Scientist: The target is a Uma2 family endonuclease from Eubacteriales, possibly a single domain of it, and the binder is a nanobody.

Target sequence: MDKNNLGELLYAPTDVLLTEKDKPQPDIMFISKERLDIITDNYIKGAPDLVIEILSPSTGKWDRVKKSRLYYKHGVKEYWIVDPDYKVIEVFTPGEKNWNLFQSYDAEVILVSPLLSGLEIQLKDIFK

Starting nanobody: QVQLQESGGGSVQAGGSLRLSCVASGSISRIEEMDWYRQAPGKQRELVAGIENNGDTDYGDFVKGRFTISRDNAKNTVYLQMDSLKPEDTAVYYCAAWEIPNIFNFETYWGHGTQVTVSS

This is the structural model for those sequences.
Amino acid sequence: MDKNNLGELLYAPTDVLLTEKDKPQPDIMFISKERLDIITDNYIKGAPDLVIEILSPSTGKWDRVKKSRLYYKHGVKEYWIVDPDYKVIEVFTPGEKNWNLFQSYDAEVILVSPLLSGLEIQLKDIFK
Amino acid sequence: QVQLQESGGGSVQAGGSLRLSCVASGSISRIEEMDWYRQAPGKQRELVAGIENNGDTDYGDFVKGRFTISRDNAKNTVYLQMDSLKPEDTAVYYCAAWEIPNIFNFETYWGHGTQVTVSS
């Protein structure tokens, strides 16, 4: 991610302080170089530019809906949902009422981010 | 479908106060949270305050204790009391409501906005 000096990739466990009560830990997040001041030693102060969540069998559907709403509410600019069982990544950008699907990718495809020009990730490298 | 109507905007001198109101109508039984957002010219819309059905509140960092969100459940109305107003608070203020119509999705409804102008 930082190959083109675009910003910083961070991984769980890292708290994102959206409010005093809402402190999610995204699986992966990206923060652009213009906003690196929100990164502190122990937490992220405010919404990352990109949030990536990896589904697990233990993730409840209600928890997923509430988390996605939380990121939408606080102005996350791009949101990825990774389904490791189907080896699919769905990329979302903010819409009027909810997230809008930008594109869905499968394991044989290189990911292209609408936010991060120049980012290319092969899905097979994410899924092992 | 949810309709939201804001009121209470206007012009005020710096240091003054305004109280915004937002009345929700329509199919309101599934609303989980009501929020206030604002948008100044040339800027992105940003969260000012939110209040959940259980009464939990949150506020944007720039509020710094100057604004208070509250709700009258009997009237389906949410208020934003804005004190110690600054010229930087000049914006269109939007009421928003969101609901989870099913376990797979959420939906956000927006009001038309009310102008707040703070003169120095």
């Amino acid at each position: 991610m930082d190959k083109n000096n675009l910003g910083e990739l961070l991984y769980a466990p890292t708290d994102v302080l959206l409010t005093e009560k809402d402190k999610p830990q995204p699986d992966i997040m990206f923060i652009s170089k213009e906003r690196l001041d929100i990164i502190t030693d122990n937490y992220i102060k405010g919404a990352p530019d990109l949030v990536i969540e990896i589904l697990s069998p233990s993730t409840g559907k209600w928890d997923r809906v509430k988390k996605s709403r939380l990121y939408y509410k606080h102005g996350v600019k791009e949101y990825w949902i990774v389904d490791p069982d189907y080896k699919v990544i769905e990329v979302f950008t903010p819409g009027e009422k909810n997230w809008n699907l930008f594109q869905s990718y499968d394991a044989e495809v290189i990911l292209v981010s609408p936010l991060l020009s120049g980012l290319e990730i092969q899905l097979k490298d994410i899924f092992k | 479908q949810v309709q939201l109507q804001e009121s209470g905007g206007g012009s005020v001198q710096a240091g003054g106060s305004l109280r915004l109101s937002c009345v929700a109508s329509g199919s309101i039984s599934r609303i989980e949270e009501m929020d206030w957002y604002r948008q100044a010219p040339g800027k992105q819309r940003e969260l000012v305050a939110g209040i959940e059905n259980n009464g939990d509140t949150d506020y944007g960092d720039f509020v710094k204790g100057r604004f208070t969100i509250s709700r009258d459940n009997a009237k389906n109305t949410v208020y934003l009391q804005m004190d110690s107003l600054k010229p930087e608070d000049t914006a269109v203020y939007y009421c928003a409501a969101w609901e989870i119509p099913n376990i797979f999705n959420f939906e956000t409804y927006w009001g038309h906005g009310t102008q707040v102008t703070v003169s120095s």

Where is the site?

Colleague: It spans helical target residues from Lys61 to His74, the loops around Lys21 and Lys97, and Trp99 on a strand. Numbering runs sequentially along each chain, not by an antibody scheme. All structures and outcomes here are computed predictions, not measurements.

Scientist: Which direction does binding move with Asn54Asp/Trp98Phe?

Colleague: Upward, as predicted. In CDR3, Trp98 lies against the target's Arg69, while Phe98 also reaches Tyr72 and Lys73, suggesting that the smaller ring fits better. CDR2 position 54 has no stable contact before or after, but neither mutation is tested alone. This mutant becomes the running best.

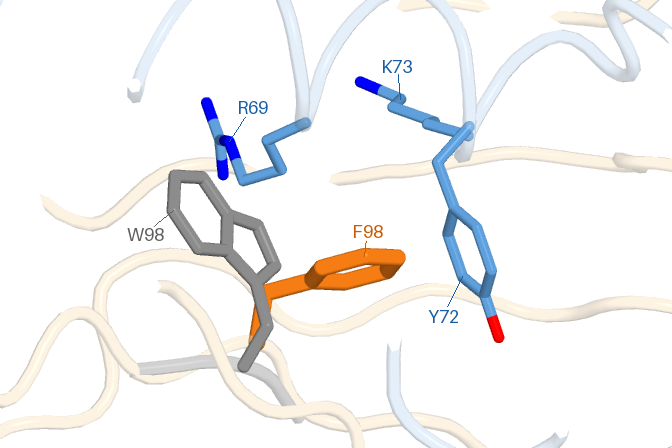
Trp98Phe, with the old side chain gray, the new one orange, and target Arg69, Tyr72 and Lys73 blue. These views use one predicted model apiece and draw its polar contacts as dashes; a bond that most other predictions lack is treated as absent in the text.

Scientist: True or false: Glu33Tyr/Thr108Trp binds about as well as the running best?

Colleague: False; it is predicted to bind far worse. Glu33 in CDR1 forms salt bridges with target Arg69 and Lys73, and Thr108 in CDR3 hydrogen-bonds to the backbone of target Lys97. The mutant cannot be placed reliably, so lost charge and added bulk are only possible causes.

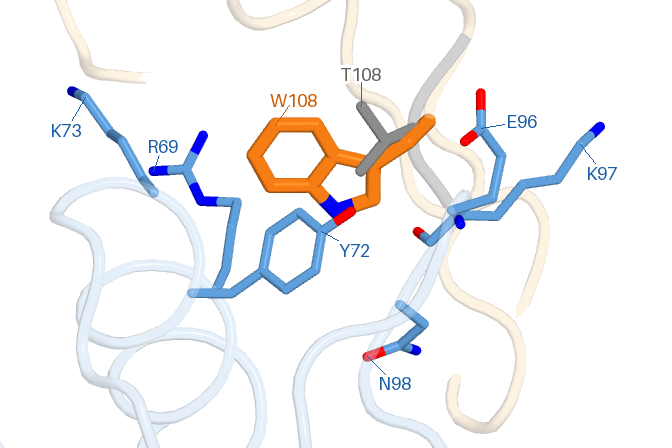
Thr108Trp, overlaid on the earlier pose, near target Tyr72, Glu96 and Lys97.

Scientist: How would you describe the impact of Asp58Ser?

Colleague: Negligible, going by the prediction. This CDR2 position still touches target Thr19, but loses both a salt bridge to Lys73 and a like-charge approach to Asp22, which may offset each other. The binder's Glu107 also loses contact with target Lys97. Asp58 stays.

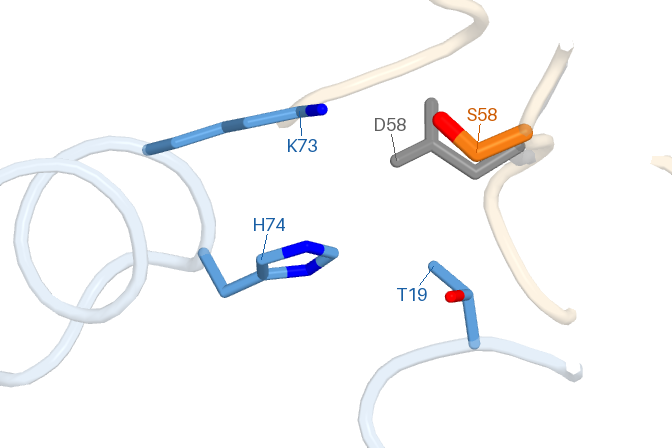
Asp58Ser beside target Thr19, Lys73 and His74.

Scientist: Does Asp58Thr/Phe98Ile favour binding or disfavour it?

Colleague: It is predicted to disfavour it. Thr58, like serine, keeps only target Thr19. Ile98 merely grazes target Arg69 and no longer reaches Tyr72 or Lys73. Since serine is tolerated at 58, the missing ring is the likelier cause.

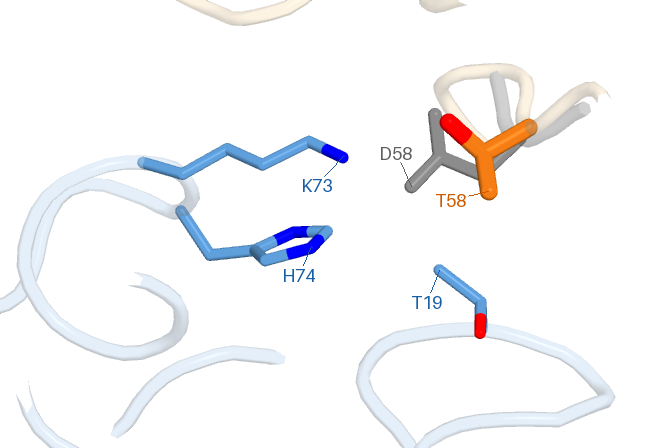
Asp58Thr beside target Thr19, Lys73 and His74.

Scientist: Which way does binding go with Phe106Leu?

Colleague: Sharply downward, in the prediction. Phe106 in CDR3 nestles among target Ser68, Arg69, Tyr72, Asn98 and Trp99, with a backbone hydrogen bond to Asn98. No dependable pose emerges with leucine. It is hydrophobic too, so this pocket probably needs the ring's broad, flat shape.

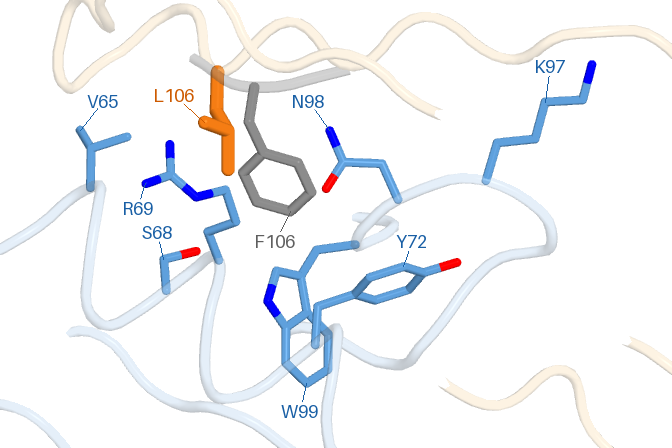
Phe106Leu among target Ser68, Arg69, Tyr72, Asn98 and Trp99.

Scientist: Asn105Arg and the running best bind about equally. True or false?

Colleague: False; modelled binding is worse. Asn105 in CDR3 hydrogen-bonds to target Asn98, whereas arginine only brushes that residue and Val65. Its long side chain seems unsuited to such a short-range bond.

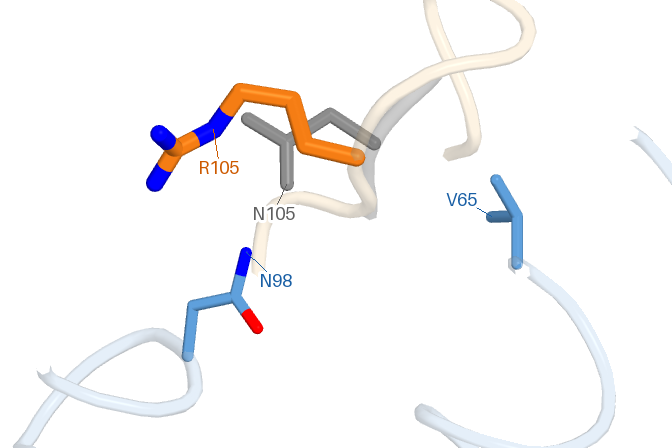
Asn105Arg near target Val65 and Asn98.

Scientist: What impact does Asp56Ser/Phe104Trp have?

Colleague: Next to none is expected. In CDR2, Ser56 replaces a salt bridge to target Lys21 with a hydrogen bond, while the binder's Glu52 gains a bridge to that lysine, perhaps compensating. In CDR3, either ring at 104 rests on target Lys61. Neither mutation is kept.

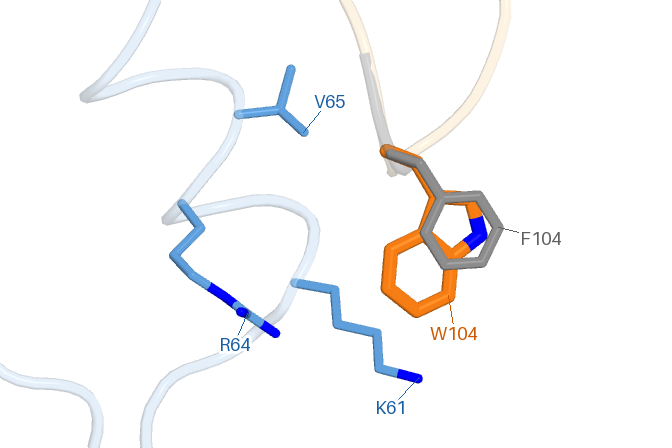
Phe104Trp near target Lys61, Arg64 and Val65.

Scientist: Is Ile103Pro favourable or unfavourable for binding?

Colleague: Favourable, as computed. Both residues sit against target Lys61 and Trp62, so the local contacts don't explain the gain. Proline may stiffen CDR3 in a useful shape, and the binder's Glu52 gains a salt bridge to target Lys21. Pro103 joins the running best.

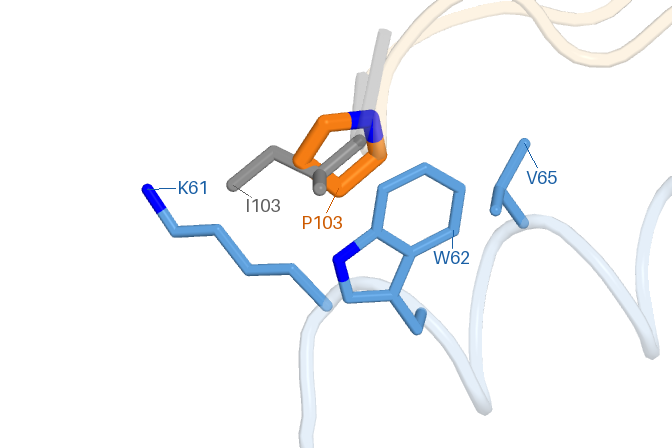
Ile103Pro beside target Lys61, Trp62 and Val65.

Scientist: Where does Ile100Phe/Phe106Trp take binding?

Colleague: Far downward, by prediction. In CDR3, Phe100 keeps target Trp62 and Arg69 but loses Val65. Trp106 also loses Val65, despite adding a hydrogen bond to target Ser68, and the binder's Pro103 leaves target Lys61. The larger residues may displace the loop, though their effects cannot be separated.

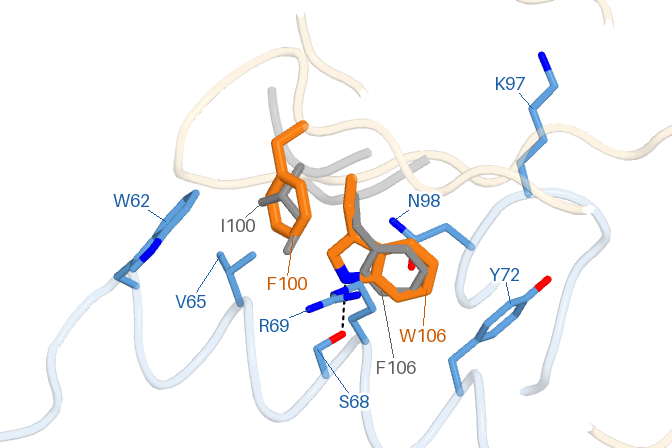
Ile100Phe/Phe106Trp among target Trp62, Val65, Ser68, Arg69 and Tyr72.

Scientist: True or false: Asp35Ser/Thr108Gly leaves binding about the same?

Colleague: False; computed binding is much worse, and the pose is uncertain. Asp35 in CDR1 only skims target Lys73, whereas the binder's Thr108 contacts target Tyr72 and pairs with the backbone of Lys97. Glycine removes the side chain and adds flexibility, which could loosen that pairing.

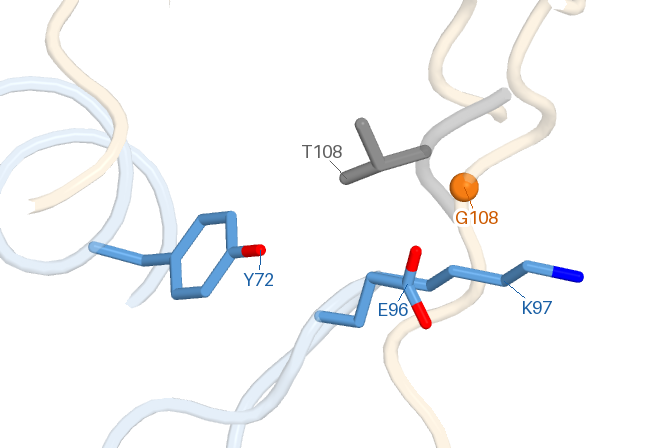
Thr108Gly near target Tyr72, Glu96 and Lys97.

Scientist: How would you describe the effect of Asp58Glu?

Colleague: Negligible, as modelled. The longer acid keeps the contact with target Thr19 and the salt bridge to Lys73, while coming near the negative Asp22. Extra reach appears to offer nothing, and Asp58 remains.

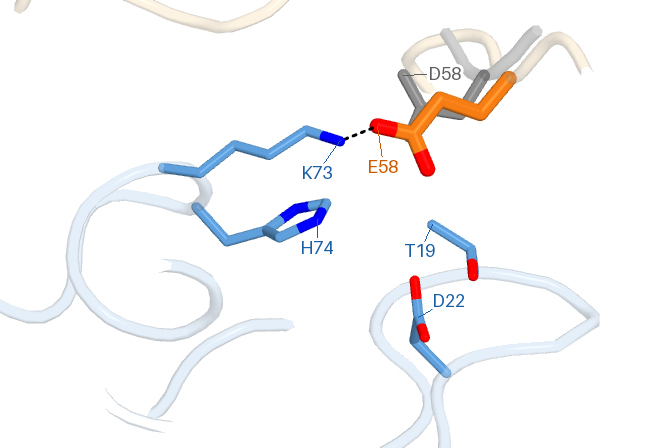
Asp58Glu beside target Thr19, Asp22, Lys73 and His74.

Scientist: Does Asn102Arg/Phe106Lys help binding or hinder it?

Colleague: It is expected to hinder it greatly, with no trustworthy pose. Asn102 in CDR3 has only glancing contact with target Trp62 and Val65, but the binder's Phe106 occupies the pocket by target Tyr72. Losing that ring and bringing positive charges toward a basic helix could both hurt.

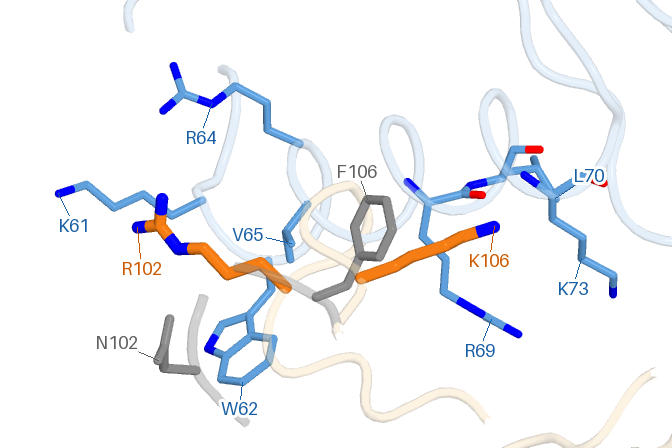
Asn102Arg/Phe106Lys, overlaid on the earlier pose, near target Trp62, Val65 and Arg69.

Scientist: In which direction does Glu33Gln move binding?

Colleague: Downward, the prediction says. Glutamine is about the same size but neutral, and the salt bridges to target Arg69 and Lys73 give way to a hydrogen bond with Lys73. That suggests the charge itself matters.

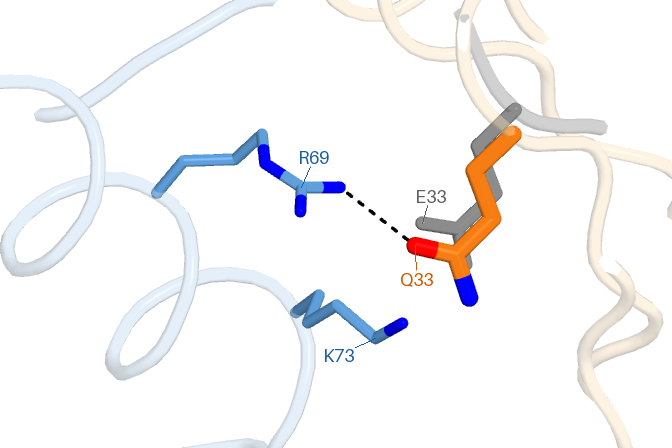
Glu33Gln beside target Arg69 and Lys73.

Scientist: Phe98Leu/Pro103Asn roughly matches the running best. True or false?

Colleague: False; predicted binding is far weaker. Leu98 keeps target Arg69 but loses Tyr72 and Lys73, and Asn103 makes only faint contact around target Lys61 and Trp62. Salt bridges to target Lys21 and Lys97 also disappear. Either mutation could be unsettling CDR3.

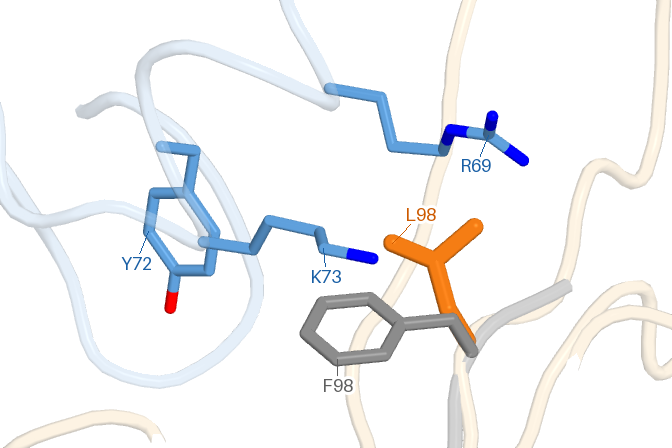
Phe98Leu beside target Arg69, Tyr72 and Lys73.

Scientist: What is the impact of Glu33Asp/Asp35Ser?

Colleague: Positive, according to the prediction, and both are kept. Asp33 retains the bridges to target Arg69 and Lys73, and Ser35, like aspartate, hardly meets Lys73. The binder's Glu52 switches its bridge from target Lys21 to Arg69, while its Asp56 trades a bridge to Lys21 for a hydrogen bond to target Thr19, close to Asp22. This rearrangement may help, though neither mutation can take sole credit. Serine's presence here also points to Thr108Gly as the likelier problem earlier.

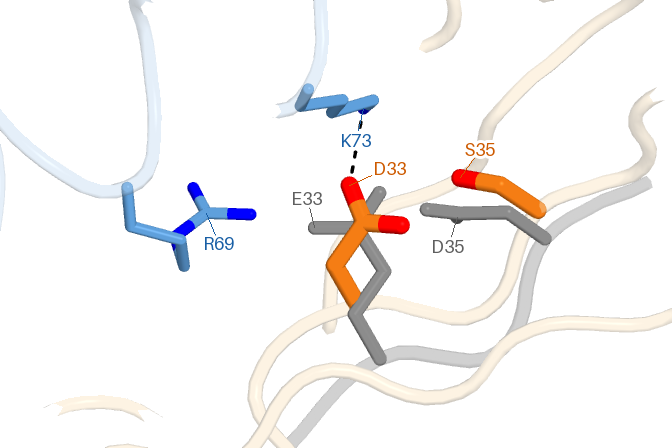
Glu33Asp/Asp35Ser near target Arg69 and Lys73.

Scientist: Which design is best overall?

Colleague: The one carrying Glu33Asp/Asp35Ser/Asn54Asp/Trp98Phe/Ile103Pro. It is predicted to bind far better than the start, with moderate confidence in its interface, where Asp54 now forms a salt bridge with target Lys21.

Final sequence: QVQLQESGGGSVQAGGSLRLSCVASGSISRIEDMSWYRQAPGKQRELVAGIENDGDTDYGDFVKGRFTISRDNAKNTVYLQMDSLKPEDTAVYYCAAFEIPNPFNFETYWGHGTQVTVSS

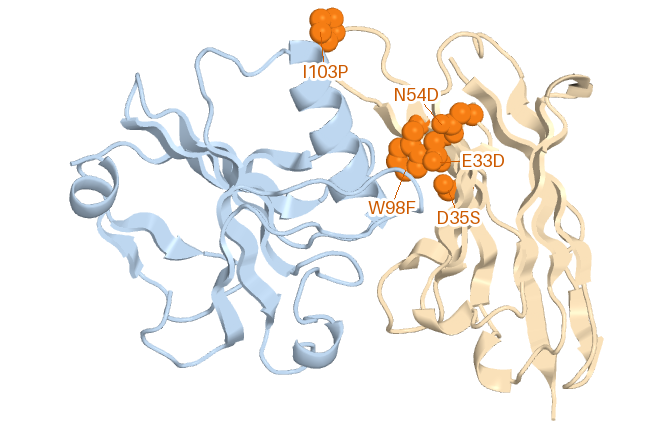
The final complex, with the target pale blue, the binder pale orange and the mutated side chains as orange spheres.

Scientist: So what does this target want from a binder?

Colleague: The predictions favour a closely fitted CDR3 supported by acidic residues. On the binder, that means phenylalanine at 98 and 106 against target Arg69 and Tyr72, and an acid at 33 bridging target Arg69 and Lys73. They also favour proline at 103, asparagine at 105 to bond with target Asn98, and probably threonine at 108 along target Lys97. Binder positions 56, 58 and 104 look more tolerant.

They argue against neutralising position 33, replacing either key ring with an aliphatic side chain, enlarging 100 and 106 together, or adding positive charge to CDR3 where it faces the target's basic helix.